# Design review: a minibinder for N-(5'-phosphoribosyl)anthranilate isomerase

Target, the Planctomycetota enzyme: MIERVRIKICGITDEDALNASVQGGADLVGFVHWPGSPRHVSISRAESLAAGLPETVTPVGLFVDEDPDVMLSSPFRWIQLHGNEDESLCRTLADAGKSIIRGIHFDDEDIRRWQACSHVERLLVDGSKVGGTGETFDHDRLSPHMTPEAGPILLAGGLSPDNVADAVRRVHPWGVDVSSGVESTRGRKDPKRILQFCDAVRRATTHSE

Starting binder, 76 residues: MSERSRRLRERAYREFLETMAESMRRAARLIERIREAIESGASREEVRELLRKLERLFERMARKVRVARKRERAQR

Structure prediction before any mutation:
């Protein structure tokens, strides 16, 4: 039996988006703690939003080149690093009990580098910038990295309700991540698109034959 | 123990068990991969790389146990 593909909805800023994510069966929800993002929320706001989450849904705090003490102060066990953070920082966070998602843009050498890091739980590979502007990411380029012994990979970048089923069928990653592909406008989640995304992923895994 | 503290502890243990089981499955697959590599005459370098991957999984698992033990001591 093919293992189910997990769903991460990133950039949650309000209760409607969070509730839709839970209703859709998301496994992880992301809160962005980088002030340069239109999706930014404070750590305290994210904690308040996440207070009622069922135990099946994991909140993730996303940081970009943030002070380790700030990241350690987050109430969330799961931390996503999306800047230029190195392996030494990942070790510090992991030794303190954090679980790390390392976000990178697709690059064969970076994937090998981060797969070799014992302090990273999940590698999130963003394919949106591969090949320059306007080109679709060829998900088959991930196949060499998708061996049975490889660490779990979250596929990200340019996913939407319209394309995620094909991506799941071709790659069958540990999970998929979406942010802008389920928004009505930049930074504002659309609950209906969240539900459509989750449904598309679920259908792809139950009908993968 | 408060209801919030109990929920946080239960979530942490569910995550520990899930990620530990995952690491164990990956380790088992690496061991099979190493067996195959040796039987097929793979280079020493290839086998060393697989062994490094296996070592990193054991390091990860050991760290998770240490964190869980520290969490249980803090419950006193």
């Amino acid at each position: 039996m093919i293992e189910r593909v997990r769903i991460k909805i990133c950039g949650i800023t309000d209760e409607d988006a969070l509730n839709a994510s839970v209703q859709g069966g998301a496994d992880l929800v992301g809160f962005v703690h980088w002030p340069g993002s239109p999706r930014h929320v404070s750590i305290s706001r994210a904690e308040s939003l996440a207070a009622g989450l069922p135990e099946t849904v994991t909140p993730v705090g996303l940081f970009v080149d943030e002070d380790p003490d700030v990241m350690l102060s987050s109430p969330f066990r799961w931390i996503q690093l999306h800047g230029n953070e190195d392996e030494s920082l990942c070790r510090t966070l992991a030794d303190a009990g954090k679980s790390i998602i390392r976000g990178i843009h697709f690059d064969d050498e970076d994937i090998r580098r981060w797969q070799a890091c014992s302090h990273v739980e999940r590698l999130l590979v963003d394919g949106s910038k591969v090949g320059g502007t306007g080109e679709t990411f060829d998900h088959d380029r991930l196949s060499p990295h998708m061996t049975p012994e490889a660490g779990p990979i979250l596929l990200a970048g340019g996913l939407s309700p319209d394309n995620v089923a094909d991506a799941v069928r071709r790659v069958h990653p540990w999970g998929v991540d979406v942010s802008s592909g389920v928004e009505s406008t930049r930074g504002r989640k659309d609950p209906k698109r969240i539900l459509q995304f989750c449904d598309a992923v679920r259908r792809a895994t139950t009908h993968s034959e | 123990m408060s209801e919030r503290s109990r929920r946080l502890r239960e979530r942490a243990y569910r995550e520990f068990l899930e990620t530990m089981a995952e690491s164990m499955r990956r380790a088992a697959r690496l061991i099979e991969r190493i067996r195959e590599a040796i039987e097929s005459g793979a280079s020493r370098e290839e086998v060393r790389e697989l062994l490094r991957k296996l070592e990193r999984l054991f390091e990860r698992m050991a760290r998770k146990v240490r964190v869980a033990r520290k969490r249980e001591r803090a419950q006193r």

The binder lays two helices across a site made largely of loops and strands. Helix 1 runs from the target's P54–V57 loop, past R77, W78, R6 and R122, to the P148–P152 loop. Helix 2 meets the target's A116–E121 and A94–G97 stretches. Every structure and binding outcome here is computed, and none is measured. Each mutant is made from the working design, the best so far, and compared with it. All changes are to the binder.

1. Carrying A68Y, the binder probably binds more weakly than the working design. Neither alanine nor tyrosine at this helix 2 position holds a steady contact with the target. Elsewhere, binder R11 gains contact with target P59, while binder R56 loses its hydrogen bond to the target's A116 backbone and binder R63 leaves target A94. The ring may disturb how helix 2 sits, though its own contacts offer no explanation. A68 stays.

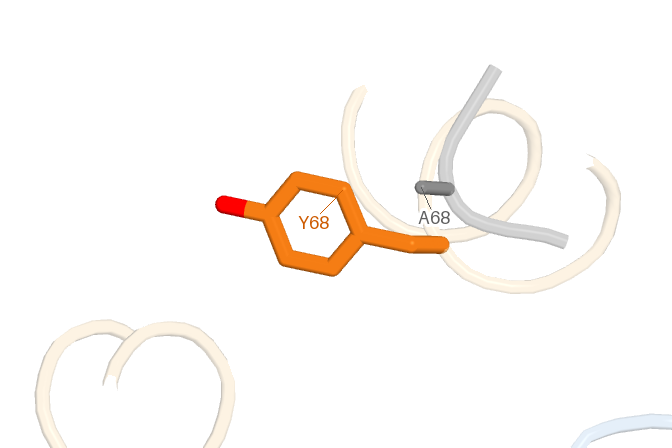
Close-up of A68Y, with the old side chain gray and the new one orange; target residues, blue in these close-ups, are too distant to be drawn here. Throughout, dashed lines are the polar contacts of just the one model drawn; the description keeps to bonds found in a majority of the models.

2. My guess from the prediction is that A12N leaves binding about unchanged. This helix 1 residue hydrogen-bonds to target R77 through its backbone, which either amino acid can do. Binder R71 gains a hydrogen bond to the target's G97 backbone, and binder R4 loses a salt bridge with target E47. The change is set aside.

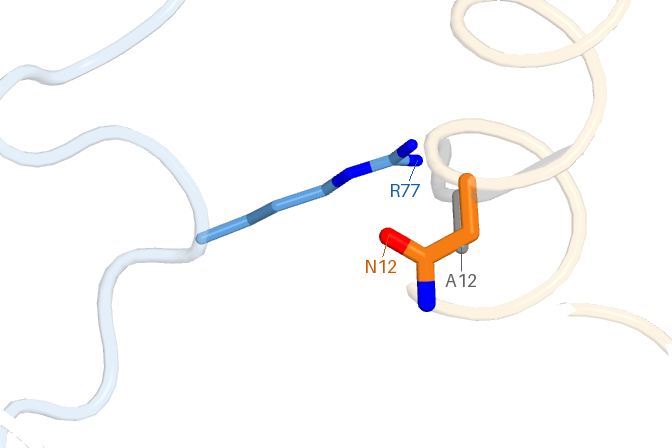
Close-up of A12N with target R77.

3. With R71D under evaluation, the model predicts a tighter binder. The arginine on helix 2 sits close to target R77, positive against positive, and aspartate turns that pairing into a salt bridge. Binder E15 gives up its own bridge to R77 and gains a hydrogen bond to target T58, while binder R11 settles against target P59. Replacing repulsion with attraction is the likely benefit. R71D enters the working design.

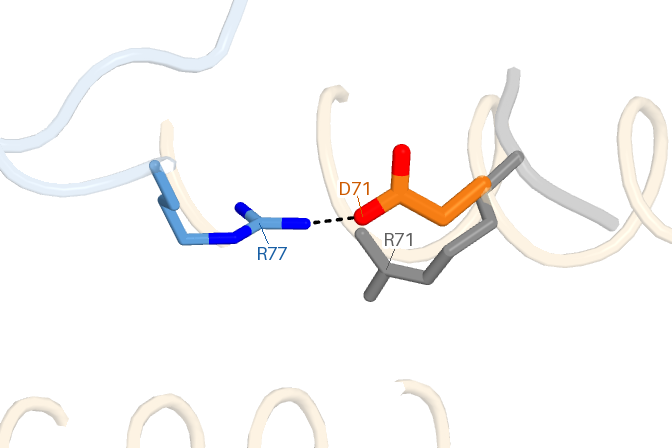
Close-up of R71D with target R77.

4. Predicted affinity following R63S turns out much lower. From helix 2, the arginine lies against target A94 and H119, hydrogen-bonds to the S118 backbone and forms a salt bridge with E121. Serine keeps no steady contact, presumably because it lacks both the reach and the charge. R63 stays.

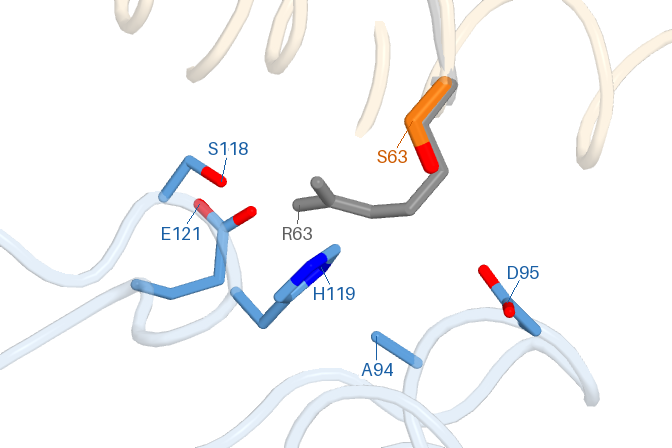
Close-up of R63S with target A94, D95, S118, H119 and E121.

5. Carrying R14S/R63H, the binder is probably far weaker. On helix 1, R14 normally hydrogen-bonds to the target's E55 backbone and to T58, and rests on T56. Serine is much shorter, and histidine at 63 is both shorter than arginine and mostly uncharged. The mutant cannot be placed reliably on the target, so its contacts are unknown. Since losing R63 alone is already costly, this says little about R14. Both arginines stay.

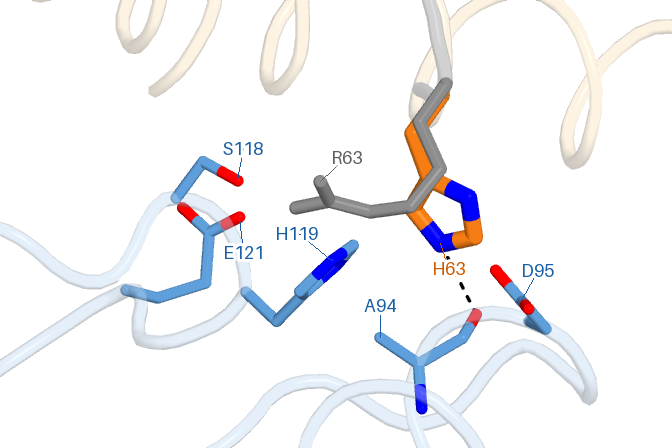
Close-up of R63H with target A94, D95, S118, H119 and E121.

6. I expect from the model that V67Y weakens binding. Valine on helix 2 sits against target G97, and tyrosine extends the contact to A96. Binder E22 is no longer close to the like-charged target E121, but binder R63 loses its salt bridge to that residue. The broader contact may not make up for the lost bridge. V67 stays.

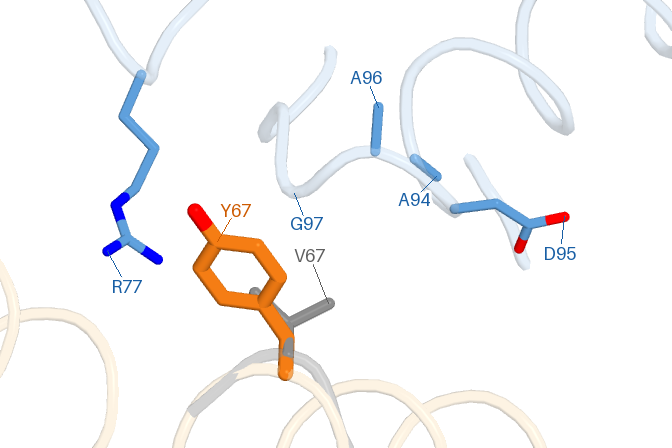
Close-up of V67Y with target R77, A94, D95, A96 and G97.

7. Next is E22I, which is predicted to bind more tightly. The helix 1 glutamate bridges to target R122 and touches P152, but also lies near the negative E121. Isoleucine keeps only the P152 contact. Binder E18 gains a salt bridge with target R6, and binder E15 and R29 gain packing against target T58 and E149, respectively. Binder R26 loses a hydrogen bond to the target's A150 backbone, and binder R63 loses its E121 bridge. A nonpolar side chain that suits the proline and removes a repulsion appears to outweigh these losses. E22I is carried forward.

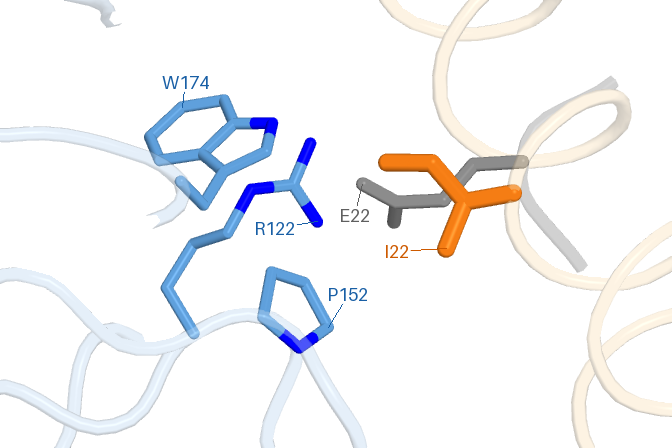
Close-up of E22I with target R122, P152 and W174.

8. Computed affinity following V67W is about the same. Where valine touches only target G97, tryptophan covers D95, A96 and G97 and hydrogen-bonds to the D95 backbone. Binder I22 also reaches target W174. The contacts do not explain why this brings no gain, but as with tyrosine, covering more surface here is not enough. The working design keeps valine.

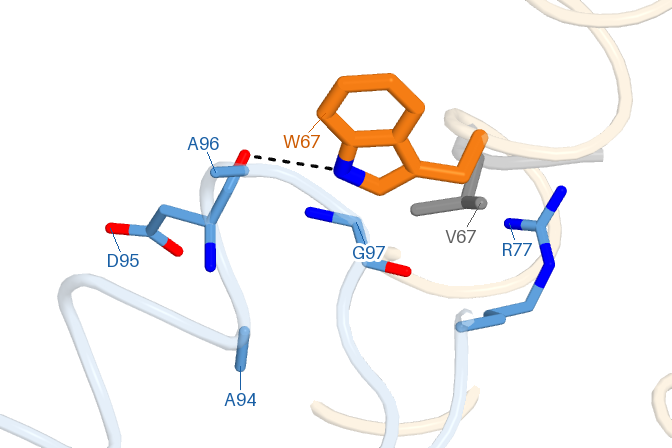
Close-up of V67W with target R77, A94, D95, A96 and G97.

9. With R11S, the binder is probably much weaker. This helix 1 arginine hydrogen-bonds to the target backbone at L53, P54 and V57 and lies against E55 and P59. The serine mutant has no dependable modelled position on the target. A guanidinium group can donate to several backbone carbonyls at once, which serine cannot, so R11 likely anchors this end of the helix. It stays.

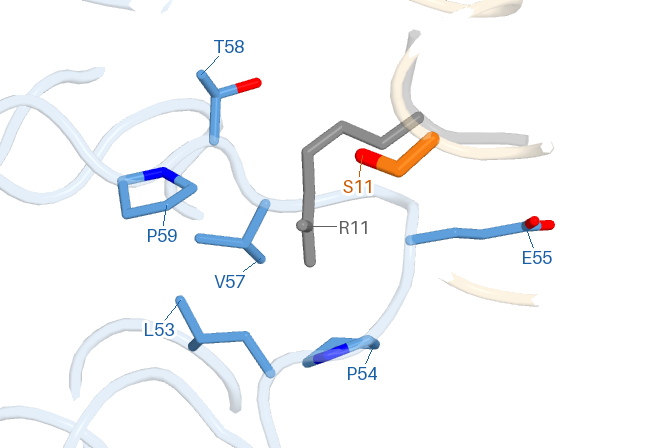
Close-up of R11S with target L53, P54, E55, V57, T58 and P59.

10. My reading of the prediction is that E18R weakens binding greatly. The helix 1 glutamate forms salt bridges with target R6 and R122. With arginine, the model finds no convincing way to dock the binder. The change would put a positive charge between positive partners, a plausible cause. E18 stays.

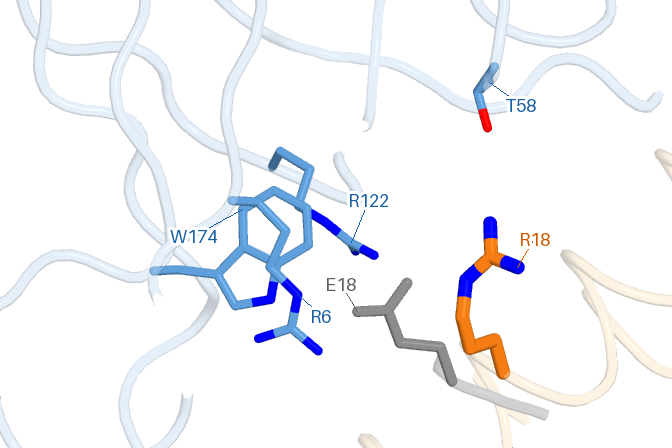
Close-up of E18R with target R6, T58, R122 and W174.

11. The mutant E18Q/V67S is modelled as a far looser binder. Glutamine only grazes target R6, R122 and W174, without the salt bridges, and serine trades the G97 contact for a glancing one with target R77. Binder R14 loses its hydrogen bonds to target E55 and T58. Binder I22 gains contact with target W174, and binder R63 a hydrogen bond to target S118. A need for negative charge at 18 would fit both this mutant and E18R, though V67S may share the cost. Neither change is kept.

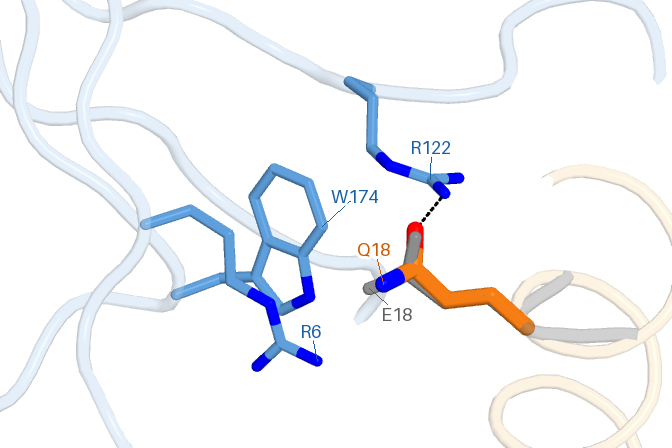
Close-up of E18Q with target R6, R122 and W174.

12. Affinity following E15S/D71H is predicted to be much lower. E15 on helix 1 hydrogen-bonds to and packs against target T58 and W78, while D71 pairs with target R77. The mutant's placement is too uncertain to give contacts. Both acidic groups disappear from the same patch, and their effects cannot be separated. Both original residues stay.

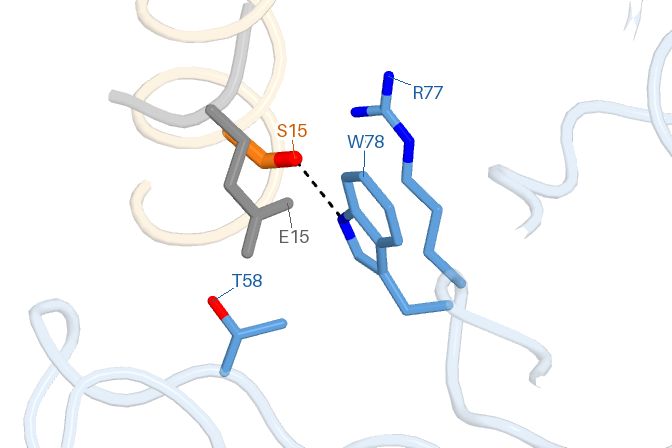
Close-up of E15S with target T58, R77 and W78.

13. Carrying R26A, the binder probably binds much as the working design does. The helix 1 arginine hydrogen-bonds to the target's E149 backbone and lies along E149, A150 and G151, whereas alanine touches only E149. Binder T19 gains a hydrogen bond to target E121 as binder R60 loses its bridge there, and binder I22 reaches target W174. R26 seems dispensable despite its contacts, but with no gain from the change it stays.

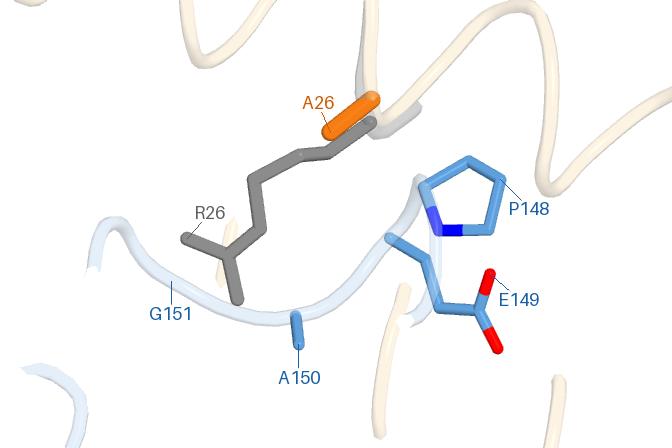
Close-up of R26A with target P148, E149, A150 and G151.

14. My guess, on the computed evidence, is that R7V/R26K weakens binding. R7, early in helix 1, hydrogen-bonds to the target backbone at A51 and L53, while valine merely rests against E55. Lysine at 26 keeps only the E149 contact. Because alanine is tolerated at 26, losing R7 is the likelier cause, though neither change is tested alone. Both are dropped.

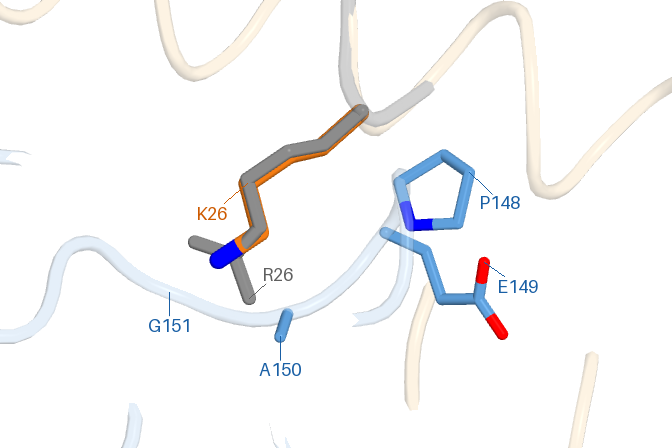
Close-up of R26K with target P148, E149, A150 and G151.

15. The pair E10R/A12N gives a binder predicted to be tighter. On helix 1, E10 lies against target E55, negative against negative. Arginine keeps the packing and adds a salt bridge. Position 12 only brushes target R77 before and after, and binder R63 regains its bridge to target E121. A12N made little difference in an earlier design, so the charge reversal is the likelier source, although E10R is never tested alone. Both changes are kept.

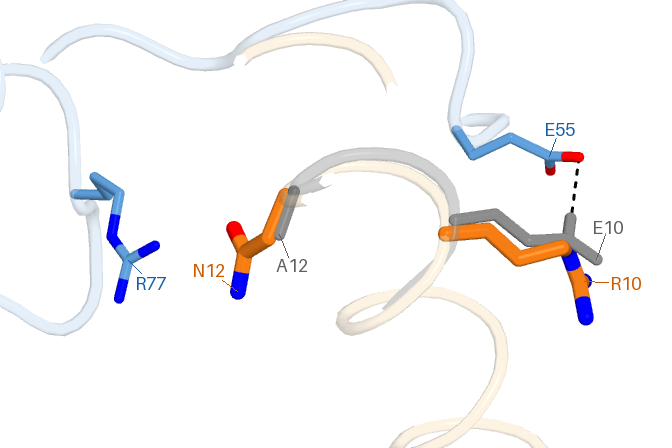
Close-up of E10R/A12N with target E55 and R77.

The best design overall carries E10R/A12N/E22I/R71D. It is predicted to bind far better than the starting design, and its interface is modelled with confidence.

Final binder: MSERSRRLRRRNYREFLETMAISMRRAARLIERIREAIESGASREEVRELLRKLERLFERMARKVRVARKDERAQR

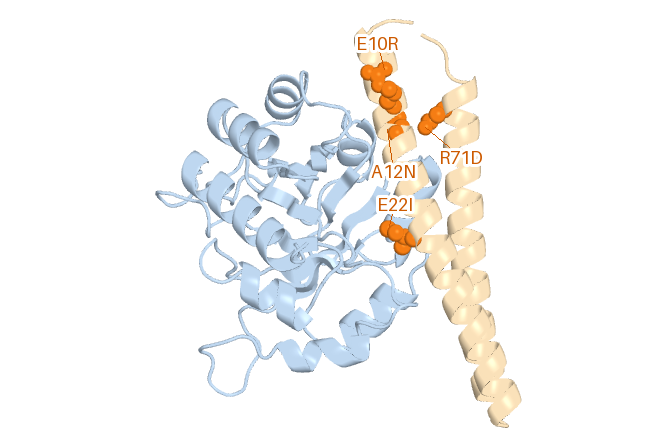
The whole final complex, with the target pale blue, the binder pale orange and the side chains that differ from the start as orange spheres.

The predictions favor a binder that matches this site's local charges and reaches its loop backbones. The clearest requirements are arginine at binder position 11 for the target's L53–V57 loop, arginine at 63 for target S118, H119 and E121, and glutamate at 18 facing target R6. They also favor an acid at 71 opposite target R77, a nonpolar residue at 22 against target P152 and W174, and probably arginine at 10 opposite target E55. Binder R7, R14 and E15 look worth keeping, although each is changed only in combination. Positions 12 and 26 appear tolerant, and aromatics at 67 or 68 bring no predicted benefit. The main things to avoid, on this computed evidence, are shortening the anchoring arginines, removing the negative charge at 18, and leaving like charges beside target E55, R77 or E121.